Nanobody design against a bacterial DUF2282 domain-containing protein

The target was a bacterial DUF2282 domain-containing protein, with this sequence: MNTVTRLLFLLPLFASAAAMADTYPKRTLVAGSMVCCKAGDWTKMVEASLDQDEDEAGRLIESGKCRTISTATKVNFIEGPKDGDKSALIQLPSGKTAMTANGWLR

The starting nanobody, numbered sequentially rather than by an antibody scheme, was: EVQLVESGGGLVQPGRSLTLSCAASGSITTLDFLGWYRQAPGKQRELVAAILADMTFYADSVKGRFTISRDNAKNSIYLQMNSLRPEDTALYYCARGRISDFSDSYWGQGTQVTVSS

This is the structural model for those sequences.
């Protein structure tokens, strides 16, 4: 008894990566600003600035945990300020997320 | 070159208010880190309040009593000090720097605040 199984081939419709990128509003991060890829390192950079701790701020930059943005950069705006917290979560053109000050976004 | 000039210090009774002012000779931008620090006799200098971009920060000891603000048109920052206590007695300094360039940090000469009954 020969059983013929028809394989129904359904091509999945894939949403493009561009469609997912369009779910976030765009903002421009001003030149001369700073980003840190992790919230903990952003907190450390802010604290180093408050304490005038050049060595700690330098370590965060030299290790690549934080960096200065030399040219105005279009970013995706993921999450903005909460009560009393004016920091913002963004997505860089590389696709990596980072923390910055909301006041540096236009 | 930036010069910072503090004013508004004085002798007041506990529970009273003072407003400190800091006038800057150069332009203040959102990239500037601006702060008020204080030093009491025999103690180390400590942060009181700061502004970075649109973010504000306060020492726990002054939170709810002090308010930092900026006026870009007057090129100035202010510290509103309410409900003053004897432990707020100190020399208060205004400071300016950049988060990405600490070599250009600037400090004022200080203004004395004395809270005594």
């Amino acid at each position: 008894m020969n059983t013929v199984t028809r394989l129904l081939f359904l091509l999945p419709l894939f949403a493009s990566a561009a469609a997912m990128a369009d779910t976030y509003p765009k903002r421009t991060l001003v030149a001369g600003s700073m980003v840190c890829c992790k919230a903990g390192d952003w907190t450390k950079m802010v604290e180093a600035s408050l304490d005038q701790d050049e060595d700690e701020a330098g370590r965060l930059i030299e290790s690549g945990k934080c960096r200065t943005i030399s040219t105005a950069t279009k970013v995706n705006f993921i999450e903005g300020p909460k009560d009393g917290d004016k920091s913002a979560l963004i997505q860089l053109p590389s696709g990596k997320t980072a923390m910055t000050a909301n006041g540096w976004l236009r | 070159e930036v010069q910072l000039v503090e004013s508004g210090g004085g002798l007041v009774q506990p529970g009273r208010s003072l407003t400190l002012s800091c006038a800057a000779s150069g332009s203040i931008t959102t990239l500037d880190f601006l702060g008020w620090y204080r030093q009491a006799p025999g103690k180390q200098r400590e942060l009181v309040a700061a502004i970075l971009a649109d973010m504000t920060f306060y020492a726990d000891s002054v939170k709810g009593r002090f308010t930092i603000s900026r006026d870009n048109a007057k090129n100035s920052i202010y510290l509103q000090m309410n409900s003053l206590r004897p432990e707020d007695t100190a020399l208060y300094y205004c400071a300016r720097g950049r988060i990405s360039d600490f070599s250009d940090s600037y400090w004022g000469q200080g203004t004395q605040v004395t809270v005594s009954s």

All structures and outcomes here were computed, and none was confirmed by experiment.

The first step, F33Q with D54N, was predicted to weaken binding greatly. In the starting binder, Phe33 lay against target Ser49 and Leu50, while Asp54 touched target Lys86 and hydrogen-bonded to the Gly103 backbone. The variant could not be placed reliably, so the loss of the ring, the charge or both may have mattered.

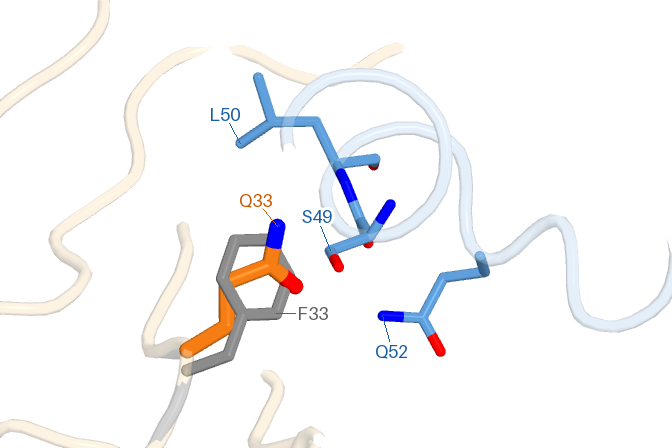
F33Q overlaid on the earlier pose, with the old side chain gray, the new one orange and target Ser49, Leu50 and Gln52 blue. Each close-up shows one of several predicted models, with close polar atoms joined by dashes; a bond that most other predictions lack is treated as absent in the text.

L52I with F102R left predicted binding about the same. Binder residue 52 moved from target Trp104 to Leu50. Arg102 gave up the phenylalanine's contacts with target Ser49, Asp53, Glu54 and Ala57 for a salt bridge to Glu62, perhaps an even trade. The starting design remained the reference, the best so far and the basis for the next step.

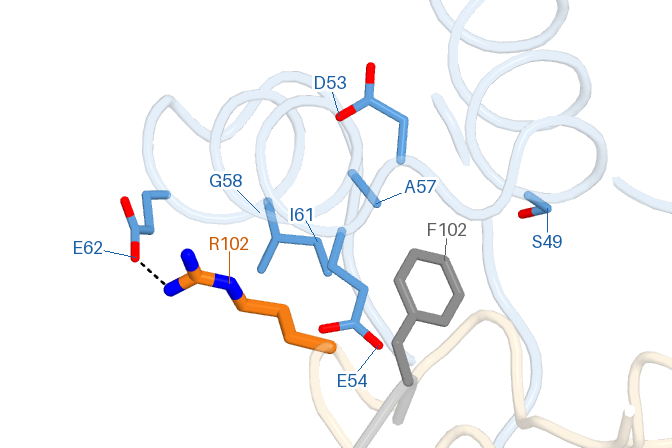
F102R with target Ser49, Asp53, Glu54, Ala57 and Glu62.

L31F with I99E brought a large predicted loss. Binder Leu31 had rested on target Gly32, Ser33 and Trp104, and binder Ile99 on target Met34, Met45 and Trp104. No dependable pose emerged, but crowding by the ring or a charge among nonpolar neighbors could have been responsible.

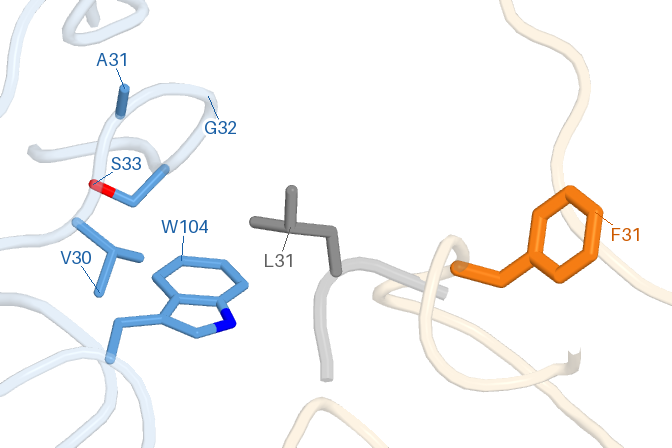
L31F overlaid on the earlier pose, near target Gly32, Ser33 and Trp104.

T30A with D54W made a much poorer predicted binder. Binder Thr30 had bonded to target Trp104 through its own backbone, which alanine could also do. Tryptophan at binder position 54 put bulk where a small acid had met target Lys86 and Gly103. Without a trustworthy pose, the cause stayed open.

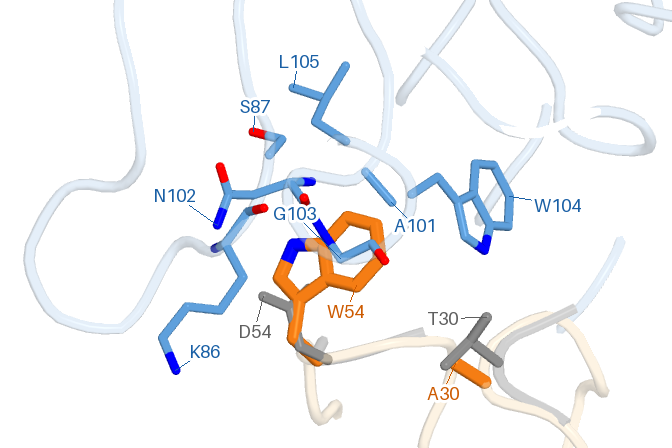
D54W and T30A overlaid on the earlier pose, near target Lys86, Gly103 and Trp104.

Predicted binding hardly changed with L31V and F57Y. The binder's shorter Val31 still reached target Gly32, Ser33 and Trp104, and its Tyr57 kept a ring against target Val46 and Leu50. These conservative replacements preserved their contacts, and neither was adopted at this step.

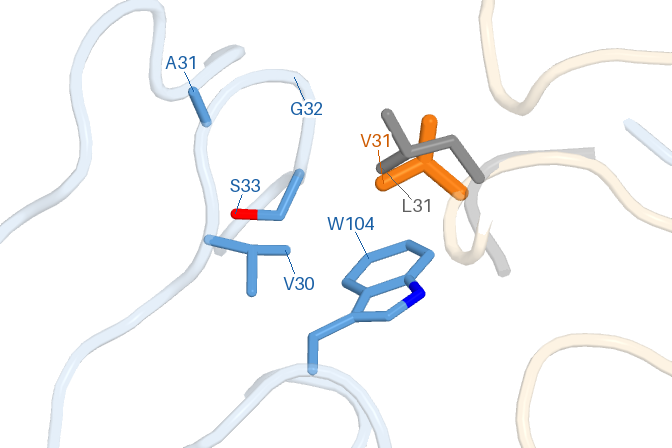
L31V beside target Gly32, Ser33 and Trp104.

L31V with F33W was predicted to strengthen binding, and this design became the reference. Binder Val31 again kept the leucine's partners, while Trp33 lay against target Leu50 and no longer met Ser49. Elsewhere, binder Ala50 gained contact with target Leu50, and binder Ile99 with target Trp42 and Val46. Since Val31 had also appeared in the neutral pair, the larger indole was the likelier contributor, though it was not tested alone.

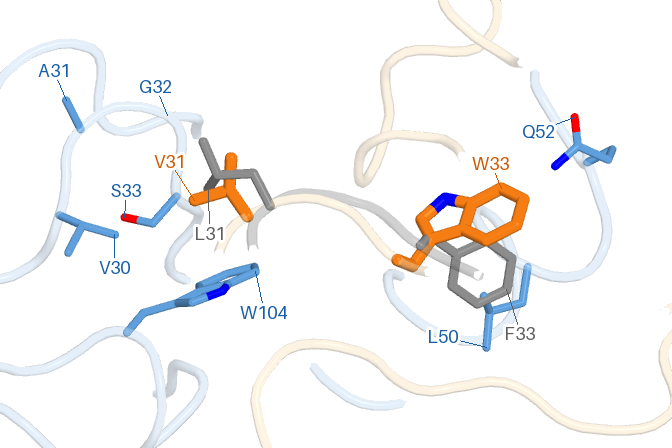
L31V and F33W with target Gly32, Ser33, Leu50, Gln52 and Trp104.

F57K with G97R gave a predicted gain, and both were carried forward. Binder Phe57 had touched target Val46 and Leu50; lysine kept the Leu50 contact and formed salt bridges with target Glu47 and Asp51. Binder Gly97 had lacked a stable partner, whereas arginine hydrogen-bonded to target Gln52 and paired with Glu54. Positive side chains plausibly suited this acidic stretch. Binder Trp33 also switched to hydrogen bonds with the backbone of target Ser49 and Leu50, while framework Tyr37 and Leu47 lost their hold on that leucine.

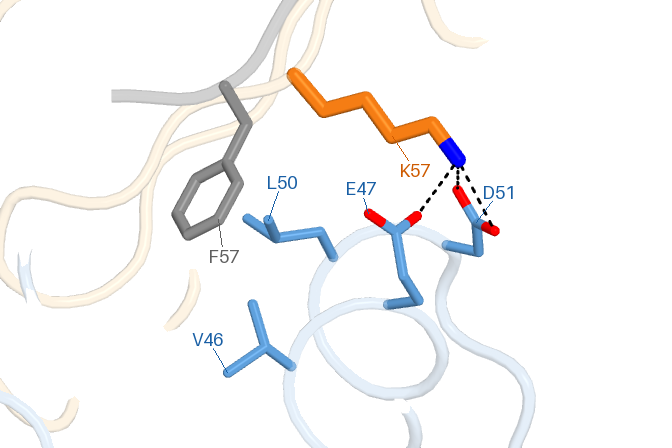
F57K among target Val46, Glu47, Leu50 and Asp51.

W33F with A50K was predicted to weaken binding sharply. Phenylalanine lacks the indole NH that let binder Trp33 bond to the target backbone, and lysine put a long, charged chain where binder Ala50 had just grazed target Leu50. Either could have hurt, but the variant's placement was too uncertain to tell.

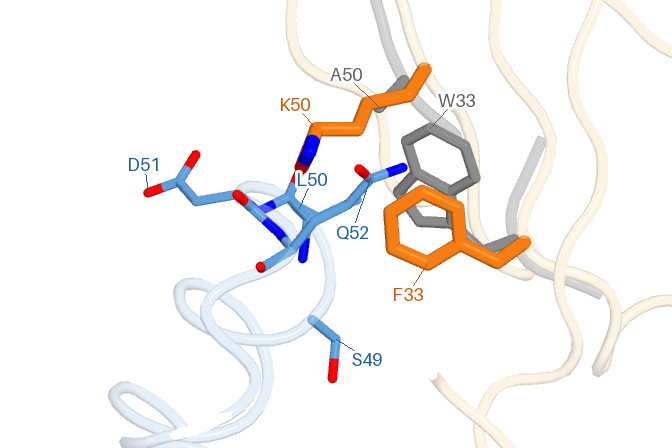
W33F and A50K with target Ser49, Leu50, Asp51 and Gln52.

V31K with K57H produced a far poorer predicted binder, with no reliable pose. The first replacement introduced a charge where binder Val31 had met target Gly32, Ser33 and Trp104. Histidine, shorter and mostly neutral, was unlikely to preserve the salt bridges from binder Lys57 to target Glu47 and Asp51.

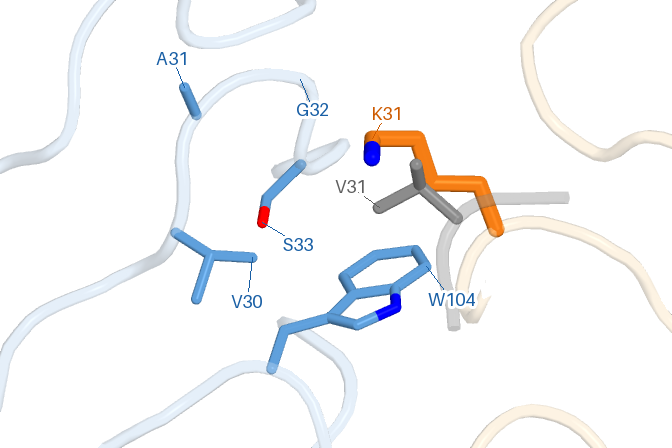
V31K near target Gly32, Ser33 and Trp104.

A50W with I99V led to a large predicted loss. Binder Trp50 pressed against target Leu50 and bonded to its backbone, and binder Val99 kept target Met34 while exchanging Ser49 for Trp104. However, the binder lost the Trp33 hydrogen bonds and the bridge from Lys57 to target Glu47. The added bulk may have displaced better interactions than it made.

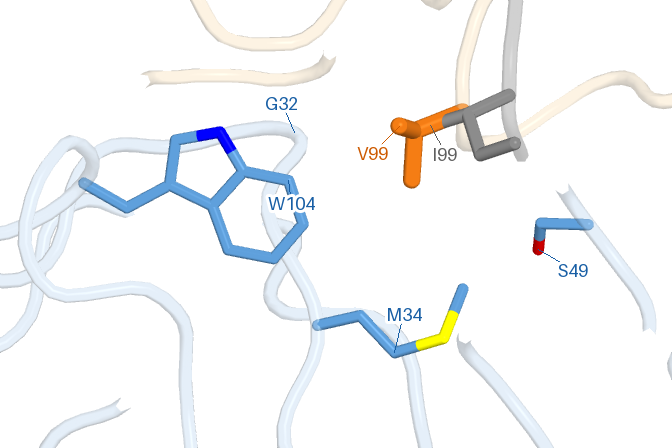
I99V with target Gly32, Met34, Ser49 and Trp104.

I99N with S105L yielded a better predicted binder, which became the reference. Binder Ile99 had rested against target Met34 and Ser49, whereas asparagine only brushed these and Gln52. Binder residue 105 had no lasting target contact before or after, and Lys57 lost its bridge to target Glu47. The contacts did not explain the gain.

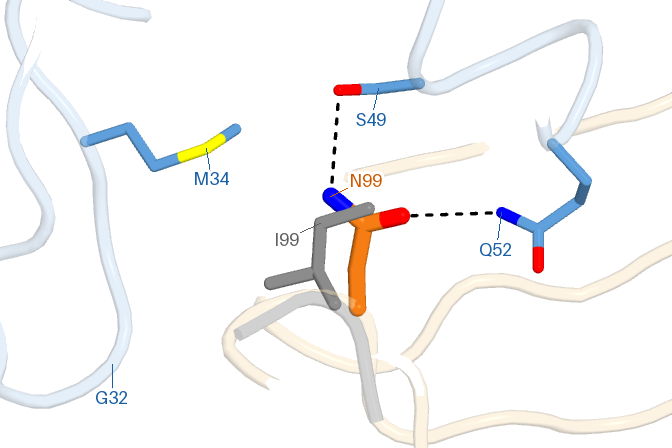
I99N beside target Gly32, Met34, Ser49 and Gln52.

M55K with N99I was predicted to weaken binding substantially. Binder Met55 had nestled among target Trp42, Val46, Lys86 and Ala101, but lysine retained only Val46. Binder Ile99 met target Met34, Met45 and Ser49. Because isoleucine had served in earlier references, Lys55 was the stronger suspect, its charge being a poor match for a largely nonpolar patch bordered by another lysine.

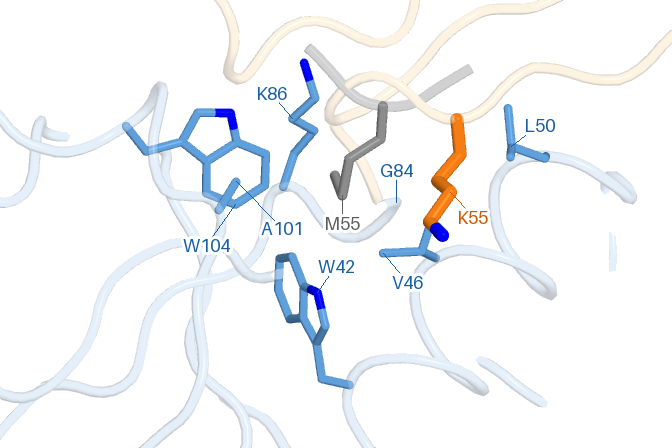
M55K with target Trp42, Val46, Lys86 and Ala101.

A53F with K57E resulted in a steep predicted loss, and the complex could not be modelled with confidence. Binder Ala53 had sat against target Trp104, possibly with little room for a ring. Glutamate reversed the charge of binder Lys57 and would be expected to repel its former partner, target Asp51.

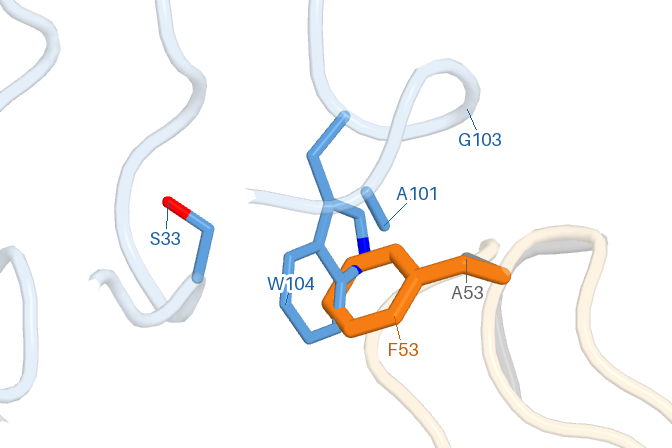
A53F overlaid on the earlier pose, near target Ser33, Ala101, Gly103 and Trp104.

S100T with F102Y made no appreciable difference to predicted binding, and the reference stood. Binder Thr100 touched target Gly32 more lightly than serine had. Binder Tyr102 kept target Glu54 but lost Gln52 and Ala57, suggesting some latitude in this part of the loop.

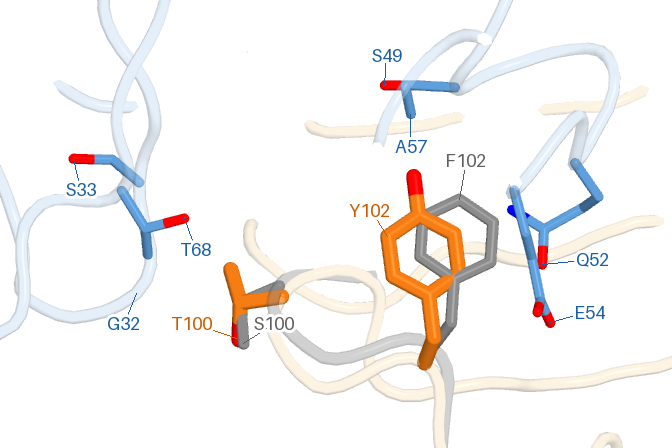
F102Y and S100T with target Gly32, Gln52, Glu54 and Ala57.

With W33I and K57Y, the design was a much poorer predicted binder. Binder Ile33 merely grazed target Ser49, without the tryptophan's hydrogen bonds, and binder Tyr57 kept target Leu50 but had no salt bridge to Asp51. Binder Met55 also lost target Trp42 and Ala101. Tyrosine had seemed an adequate substitute for phenylalanine earlier, but here it displaced a charge that was probably useful.

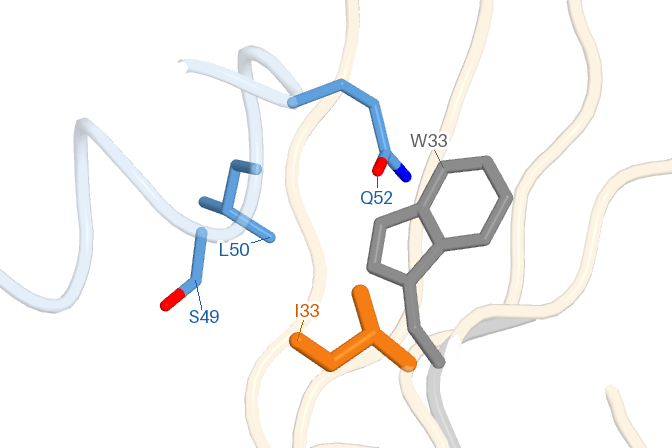
W33I beside target Ser49, Leu50 and Gln52.

V31F with N99S was predicted to weaken binding markedly. Binder Phe31 spread beyond the valine's partners, target Gly32 and Trp104, onto Val30, Ala31 and Ser33, while binder Ser99 lost the asparagine's light contacts. Binder Trp33 lost its bond to target Ser49, and Met55 its contact with target Lys86. The ring may have gained its extra reach by disturbing the fit elsewhere.

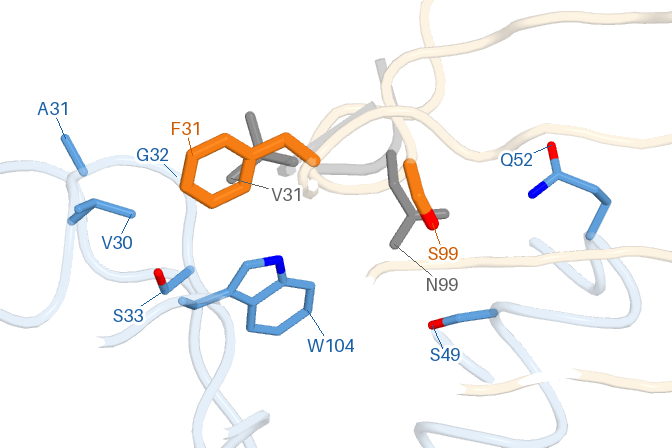
V31F and N99S with target Val30, Ala31, Gly32, Ser33, Ser49 and Trp104.

V31M with D54W gave a predicted loss. Binder Met31 kept target Gly32 and Trp104 and added Val30, while binder Trp54 touched target Lys86 as the aspartate had. The contacts offered no clear explanation, although removing an acid next to a lysine may have cost some attraction.

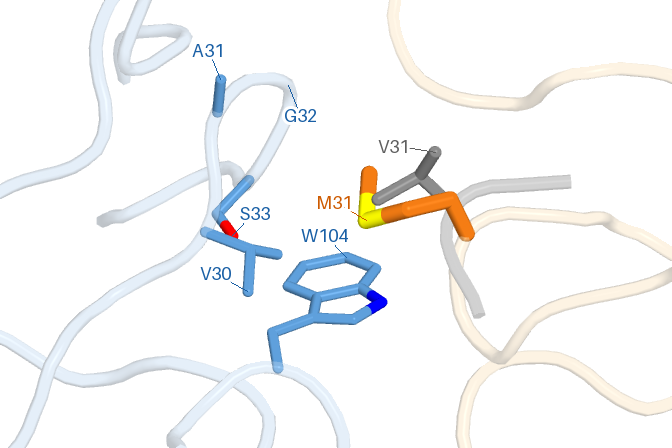
V31M near target Val30, Gly32 and Trp104.

R97L with F102L made a far poorer predicted binder. Binder Leu97 only skimmed target Gln52, losing the arginine's hydrogen bond there and its salt bridge to Glu54. Binder Leu102 kept none of the ring's contacts with target Gln52, Glu54 and Ala57, so both replacements withdrew from the same patch.

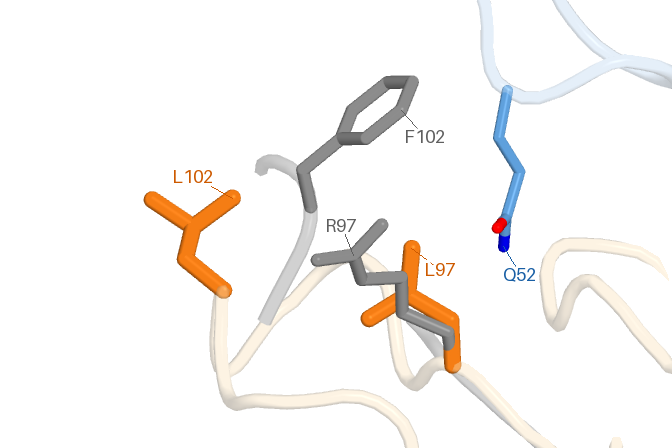
F102L and R97L near target Gln52, with the old binder overlaid on the new pose.

D54S with R97L was predicted to weaken binding greatly. Binder Ser54 still touched target Lys86, but Leu97 again lacked the arginine's bonds to target Gln52 and Glu54, and binder Trp33 lost its bond to target Ser49. A large loss alongside two different replacements pointed to Arg97 as important, without isolating it.

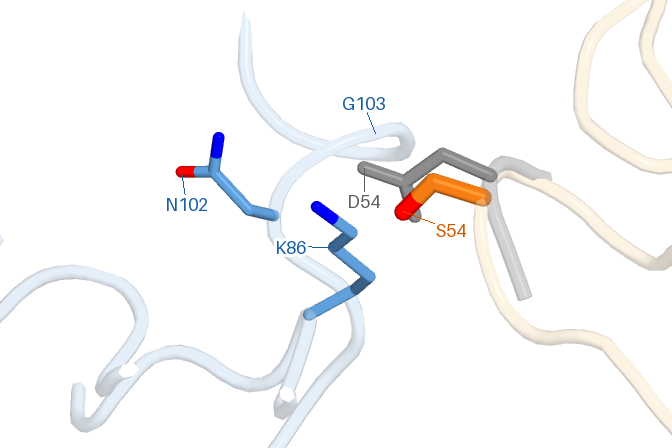
D54S beside target Lys86, Asn102 and Gly103.

The best design overall carried L31V, F33W, F57K, G97R, I99N and S105L. It was a far better predicted binder than the start, with a confidently modelled interface, and had this sequence: EVQLVESGGGLVQPGRSLTLSCAASGSITTVDWLGWYRQAPGKQRELVAAILADMTKYADSVKGRFTISRDNAKNSIYLQMNSLRPEDTALYYCARRRNSDFSDLYWGQGTQVTVSS

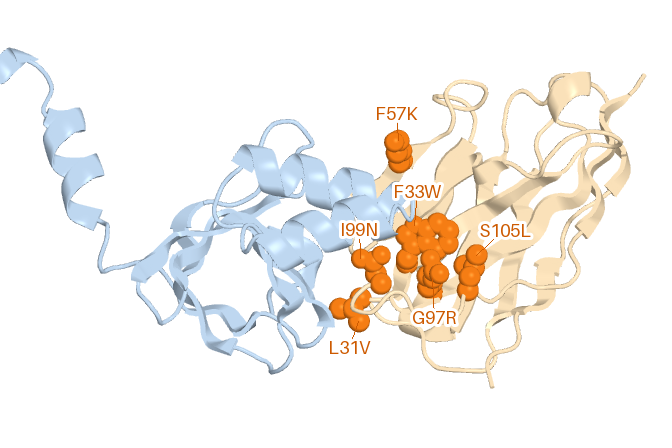
The final complex, with the target pale blue, the binder pale orange and the side chains that differ from the start as orange spheres.

The predictions favored a binder that met the target's stretch from Ser49 to Glu54 with hydrogen-bond donors and positive charge. On the binder, that meant tryptophan at 33 for the backbone of target Ser49 and Leu50, lysine at 57 for target Asp51, and arginine at 97 for target Gln52 and Glu54. They also favored modest nonpolar side chains around target Trp104, supplied by binder Val31, Leu52 and Ala53 alongside a backbone bond from Thr30. Binder Met55 suited the patch at target Trp42 and Val46, a small Ala50 fitted beside target Leu50, and binder positions 100 and 102 tolerated some variation.

Replacements always came in pairs, so these preferences remained inferences. With that caution, the predictions argued against bulky rings at binder positions 31, 50, 53 and 54, lysine at 31, 50 or 55, acids at 57 or 99, and giving up Trp33, Lys57 or Arg97.